# Designing a minibinder for a TetR/AcrR family regulator

The target is a TetR/AcrR family transcriptional regulator from Actinomycetes, and the binder is a 66-residue helical miniprotein.

Target sequence: MTGHVDRRSAALPAVTKADVREAALTLFAERGYHGTSLRDVANALGLRTPSLYAHIDSKQSLLAEIVAETLDQVVSEFDEVLARTSDPVEQVWEATRVYALHHATHRREALVVNQDTVHLDEPTLTAAQQLRRRHEHSFRQLIIDGTGLGVFTVAAPKLASFAIMEMCVSIARWFREDGDIGADEVARQYAGYALDIAGASRESRPAAAVPALGAPARTHD

Starting binder: MSFWGELSSVEDMEELLREVEDTPNNRRILVILLTFFAWNNYRSGNISEEVYDANIEAAREIARRS

The site is mostly helical. It runs from a nonpolar patch formed by the target's Leu159, Ala160, Phe162, Ala163 and Ile197 to more polar ground around Glu166, Ser170, Arg173, Asn114 and Gln115. The binder lays its second helix along this surface, while its N-terminal loop reaches the target's Arg132 and Lys158.

All structures here are predicted, and every binding outcome is computed from them, not measured. Each variant is built on and compared with the reference, meaning the best design so far.

## W4Y/S44N

When W4Y/S44N is applied, contact with the target should weaken sharply. In the reference, the binder's Trp4 lies against the target's Glu136, Phe162, Met165 and Glu166, hydrogen-bonding to the last. Binder Ser44 touches the target's Gln115 and hydrogen-bonds to Arg173. The variant cannot be placed reliably. Tyrosine may fill the tryptophan's space poorly, but either mutation could be responsible.

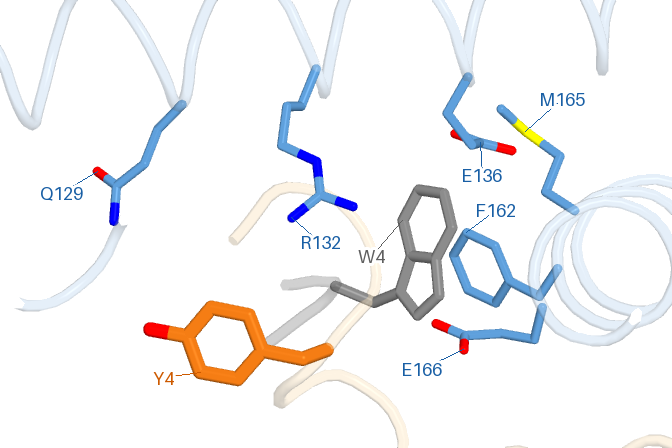
W4Y near the target's Phe162, Met165 and Glu166, with the old side chain gray, the new one orange and target residues blue. Each close-up shows one of several predicted models, with close polar atoms joined by dashes; some don't hold up in repeat predictions, and the text doesn't count them.

## M1T/I29F/N46H

Following M1T/I29F/N46H, the complex shows severely impaired predicted binding, with no dependable arrangement. The binder's Met1 only grazes the target's Val118 in the reference, but Ile29 nestles among target Leu159, Ala160 and Ile197, and Asn46 hydrogen-bonds to the backbone of target Asn114. A rigid phenyl ring could crowd the nonpolar patch, and histidine could miss the backbone bond. These possibilities cannot be separated.

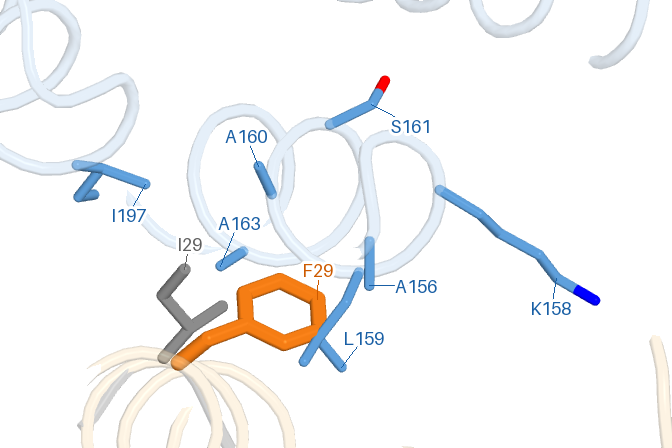
I29F laid onto the reference pose, near the target's Leu159, Ala160 and Ile197.

## S44A

The S44A variant's engagement with the target likely remains steady. Binder Ala44 still touches the target's Gln115, but without a hydroxyl it cannot bond to Arg173. That bond apparently adds little, perhaps because water serves these polar groups equally well. The reference keeps serine.

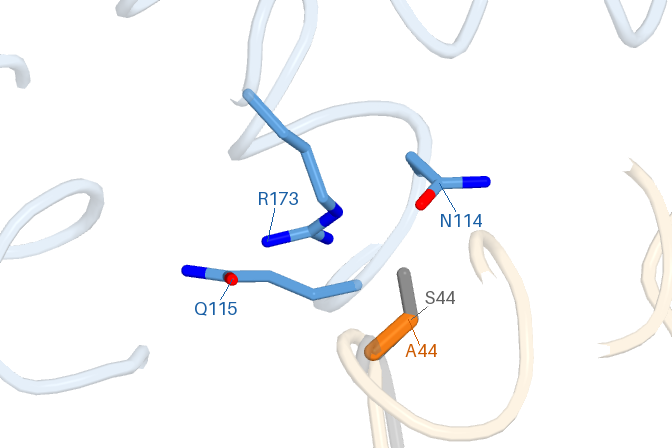
S44A beside the target's Asn114, Gln115 and Arg173.

## I32Q

When I32Q is applied, predicted binding falls steeply and the binder finds no trustworthy placement. Its original Ile32, on the second helix, rests against the target's Ala163 and Ile197. These side chains offer an amide no hydrogen-bond partner, so glutamine would probably shed water without compensation.

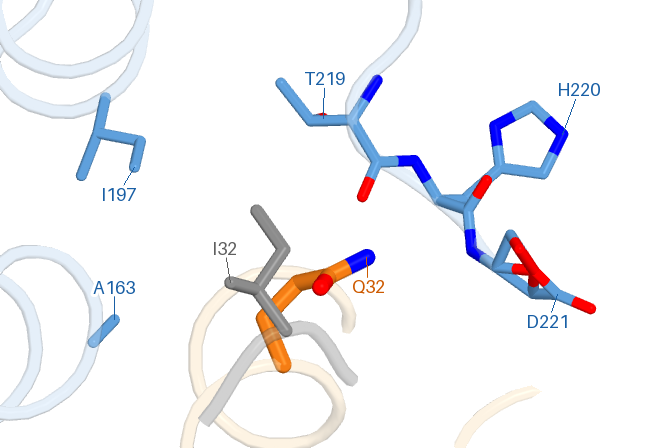
I32Q laid onto the reference pose, near the target's Ala163 and Ile197.

## W4N

Following W4N, the modelled complex binds far less well and its geometry becomes uncertain. This time the binder's Trp4 is changed alone. Asparagine can donate a hydrogen bond, but it has neither the reach nor the broad face that tryptophan presents to the target's Phe162, Met165 and Glu166.

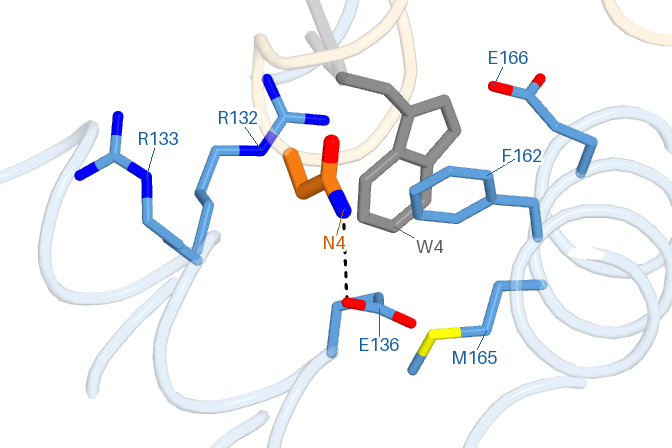
W4N near the target's Glu136, Phe162, Met165 and Glu166.

## V20A/F37Y

The V20A/F37Y variant's engagement with the target likely fades. The binder's Val20, in the loop before the second helix, leans on target Leu159, whereas the shorter alanine makes no consistent contact. Binder Phe37 sits against target Glu166, which tyrosine only brushes. Both contacts diminish, so either could account for the decline.

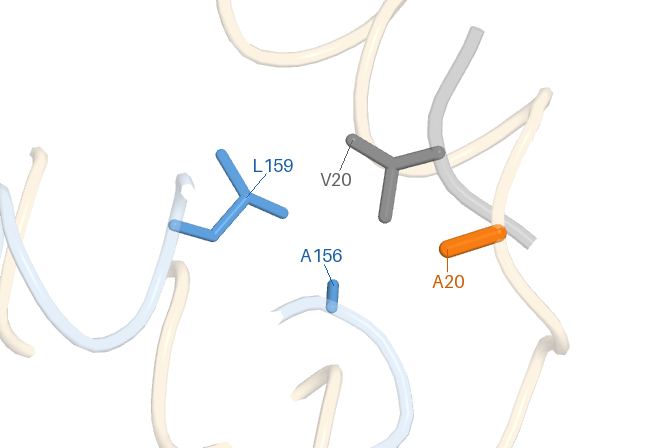
V20A near the target's Ala156 and Leu159.

## I29V

When I29V is applied, contact with the target should weaken greatly. Binder Val29 still meets the target's Leu159 and Ile197 but no longer reaches Ala160. The side chain remains nonpolar and is just one carbon smaller, which suggests that this patch demands a precise fit.

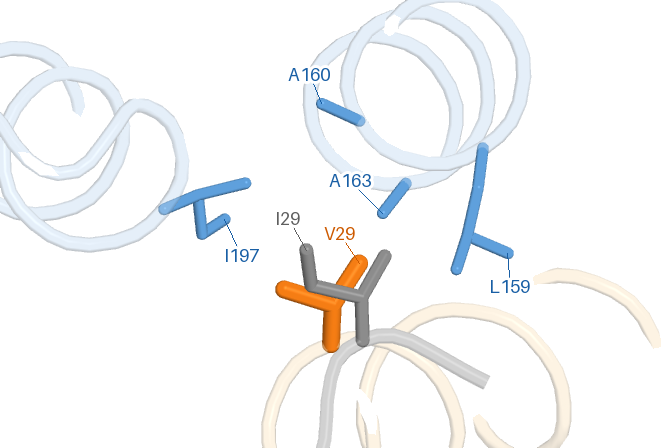
I29V among the target's Leu159, Ala160 and Ile197.

## F36M/F37L

Following F36M/F37L, predicted binding is badly impaired and no credible complex emerges. In the reference, the binder's Phe36 covers target Glu166, Met167 and Ser170, with Phe37 also against Glu166. Both replacements are hydrophobic, so flat aromatic shape may matter here, although neither ring is tested alone.

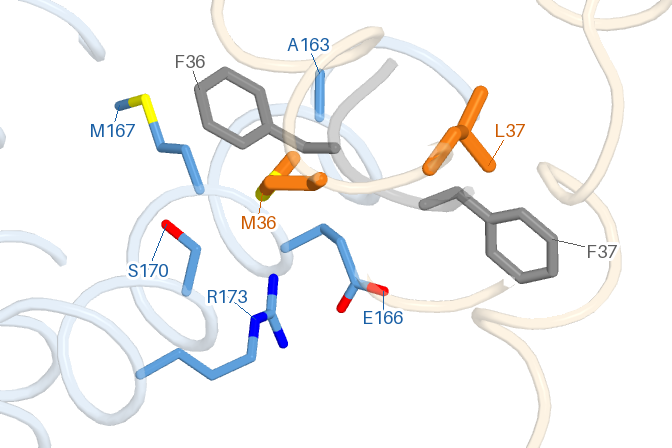
F36M/F37L near the target's Glu166, Met167 and Ser170.

## F3Y

The F3Y variant's engagement with the target likely drops drastically, leaving its position unresolved. The binder's Phe3 rests against target Arg132 in the reference, and tyrosine adds only a hydroxyl. That group might lack room or a partner, but the known contact does not explain so large an effect.

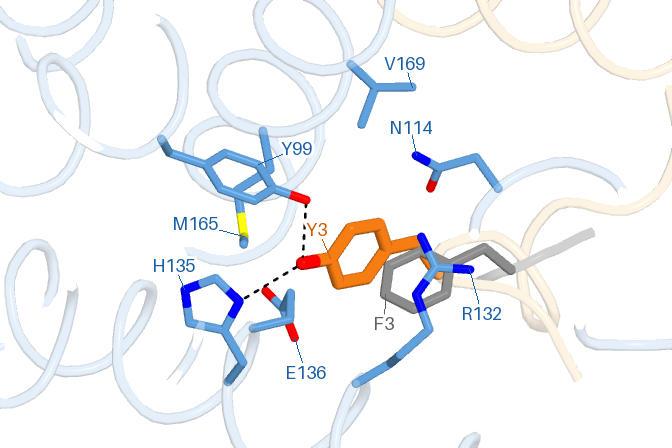
F3Y near the target's Arg132, His135 and Glu136.

## E6R/I32T/N41M

When E6R/I32T/N41M is applied, the binder's hold should weaken markedly, and its placement is unreliable. The binder's original Glu6 touches target Phe162 and forms a salt bridge with Lys158, where arginine would bring a like charge. Binder Thr32 would put a polar group against target Ala163 and Ile197, echoing I32Q. Binder Asn41 only skims target Glu166, making it a less obvious suspect, though no mutation is isolated.

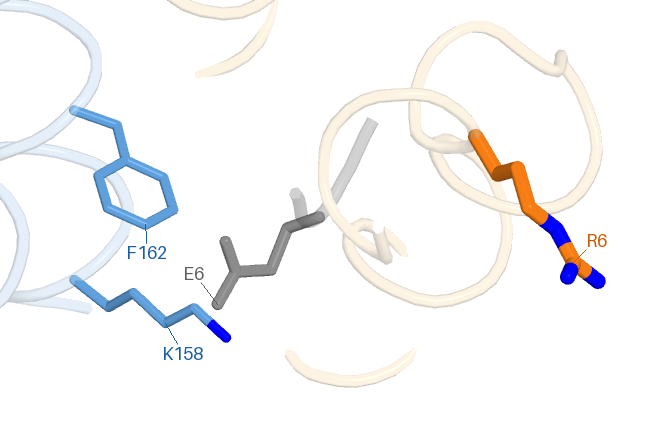
E6R laid onto the reference pose, near the target's Lys158 and Phe162.

## R43H

Following R43H, the complex shows improved predicted binding. The binder's Arg43, on the second helix, lies against the target's Arg173, bringing positive charges together. Histidine keeps the contact while being mostly neutral at physiological pH, so relief of repulsion is the likely explanation. This variant becomes the reference.

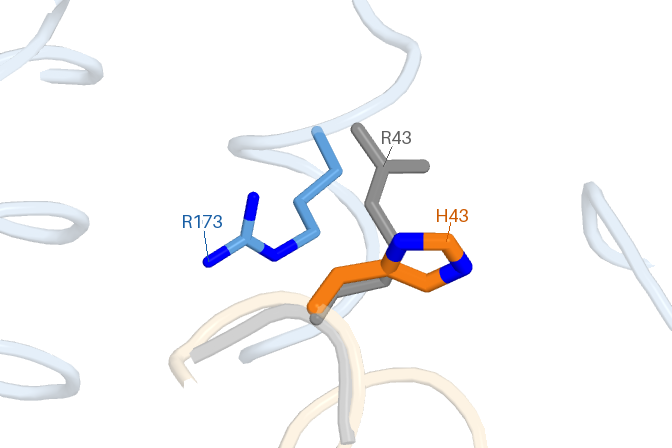
R43H beside the target's Arg173.

## M1L/N40R/I56M

The M1L/N40R/I56M variant's engagement with the target likely collapses, and no reliable geometry is found. The binder's Met1 and Ile56 make no lasting target contact in the reference. Its Asn40, however, hydrogen-bonds to both the backbone and side chain of target Glu166 while touching Val169 and Ser170. Arginine is probably too long for that arrangement and adds positive charge near target Arg173, making N40R the leading but unproven suspect.

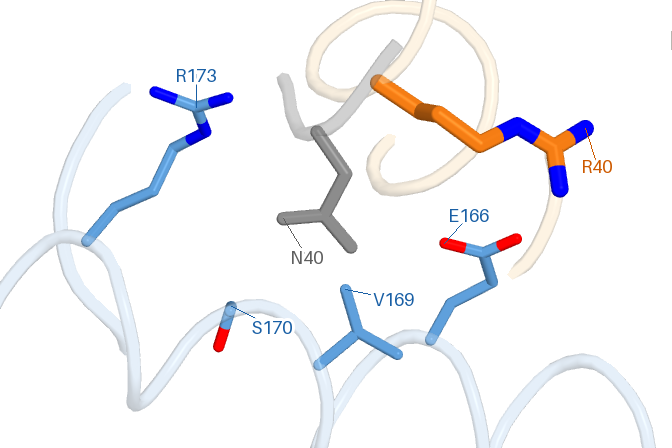
N40R laid onto the reference pose, near the target's Glu166, Val169, Ser170 and Arg173.

## L33Q/N41H/Y52G

When L33Q/N41H/Y52G is applied, predicted binding deteriorates severely, with no convincing placement. The binder's Leu33 normally sits among target Leu159, Phe162 and Ala163, an unwelcoming setting for glutamine. Binder Asn41 is marginal to the interface. Binder Tyr52 has no consistent target contact, but glycine there could destabilize the third helix, so both interface and fold may suffer.

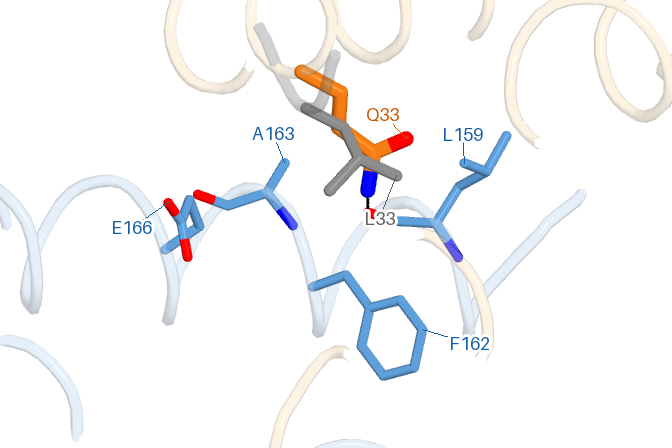
L33Q near the target's Leu159, Phe162 and Ala163.

## V20T/N25Q

Following V20T/N25Q, the modelled complex binds better. Binder Thr20, similar in shape to valine, preserves the contact with target Leu159. The binder's Asn25 only grazes target Thr153, Val154 and Ile197, whereas Gln25 hydrogen-bonds to the backbone of Thr153 and Ala155. Glutamine's extra methylene plausibly brings the amide within reach of this target loop, though the gain belongs to the pair. Both mutations join R43H in the reference.

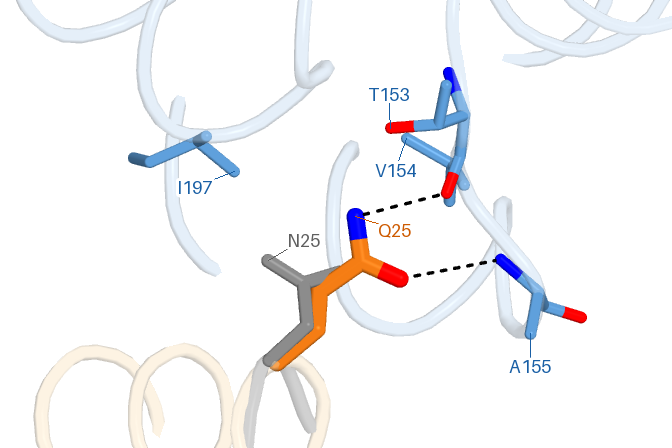
N25Q beside the target's Thr153, Val154 and Ala155.

## W39Q

The W39Q variant's predicted engagement with the target is about the same. The binder's Trp39 lies against target Ser170 and Arg173, and glutamine exchanges that packing for a hydrogen bond to Arg173. Binder Asn40 also gains a bond to this arginine, while Ser44 loses its own. The trades seem to balance, and the reference retains tryptophan.

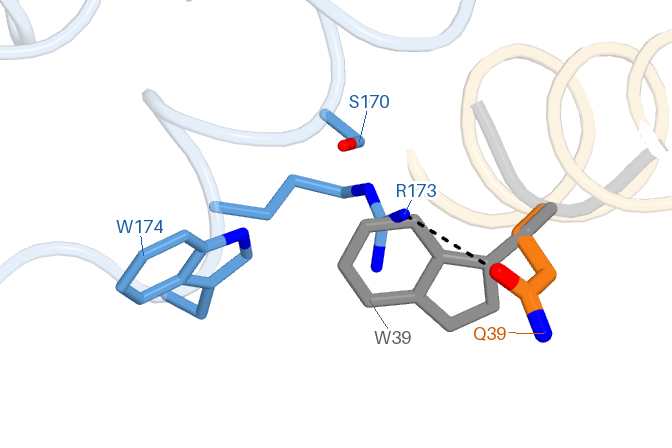
W39Q near the target's Ser170 and Arg173.

## W4P/D12E

When W4P/D12E is applied, contact with the target should weaken. Binder Pro4 leaves the tryptophan's site and touches target Gln129, while position 12 has no regular target contact before or after. The binder's Leu7, Leu16 and Gln25 gain contacts with target Phe162, Lys158 and Val154, respectively. However, binder Glu6 loses its salt bridge, Thr20 leaves target Leu159 and Phe37 leaves target Glu166. Removing the tryptophan anchor probably drives this rearrangement.

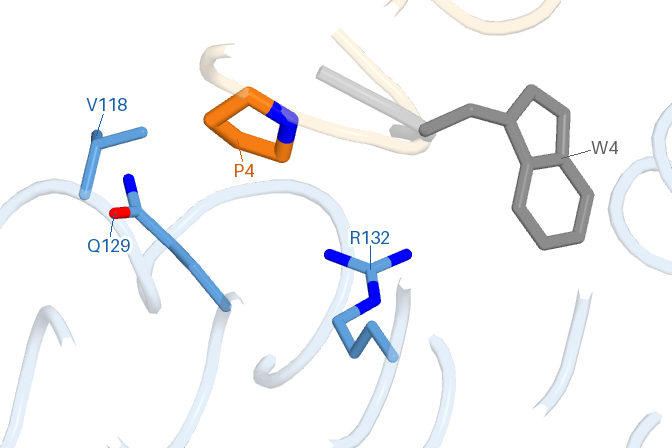
W4P with the old binder laid onto the new pose, near the target's Val118, Gln129 and Arg132.

## D12E/E15R/S44A

Following D12E/E15R/S44A, the complex shows improved predicted binding, and all three mutations enter the reference. Binder positions 12 and 15, on the first helix, make no sustained target contact before or after. Binder Ala44 still touches the target's Asn114 and Gln115 but gives up serine's hydrogen bonds to Asn114 and Arg173. The contacts do not explain the gain, and S44A alone was neutral in the starting design. Glutamate and alanine favor helices more than aspartate and serine do, so a steadier binder is one possibility.

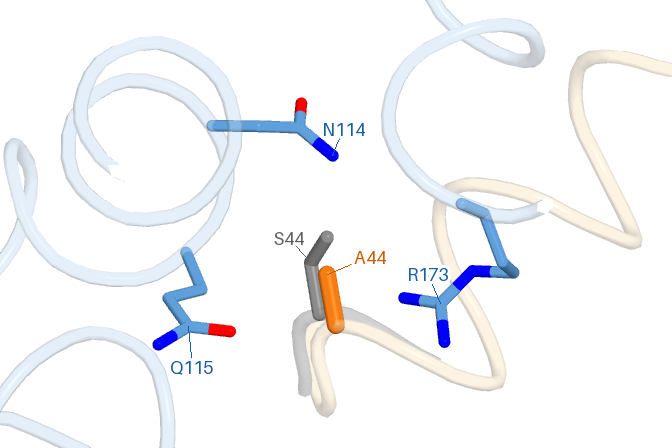
S44A beside the target's Asn114, Gln115 and Arg173.

## The resulting design

The best design overall carries D12E/E15R/V20T/N25Q/R43H/S44A. It is predicted to bind far better than the starting design, with a confidently modelled interface.

Final binder: MSFWGELSSVEEMERLLRETEDTPQNRRILVILLTFFAWNNYHAGNISEEVYDANIEAAREIARRS

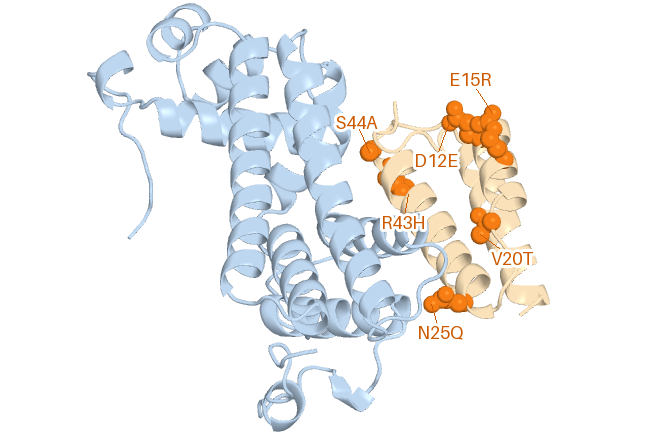
The final complex, with the target pale blue, the binder pale orange and side chains that differ from the start as orange spheres.

## What this target wants from a binder

The predictions favor closely fitted hydrophobic side chains on the target patch around Leu159, Ala163 and Ile197, supplied by the binder's Ile29, Ile32 and Leu33. They also favor keeping binder Phe3 against target Arg132, Trp4 against Phe162 and Glu166, and Phe36 and Phe37 along Glu166. Single mutations support positions 3, 4, 29 and 32, while the evidence for the others comes from combinations.

Among polar contacts, the best-ranked design pairs binder Glu6 with target Lys158, Gln25 with the backbone of Thr153 and Ala155, Asn40 with Glu166, and Asn46 with the backbone of Asn114. Beside target Arg173, the predictions prefer histidine to arginine at binder position 43, while position 39 tolerates glutamine and position 44 tolerates alanine.

The changes they disfavor are shrinking binder Ile29 or Trp4, adding a hydroxyl to Phe3, putting polar groups on the nonpolar patch, and placing positive charge against the target's Arg173.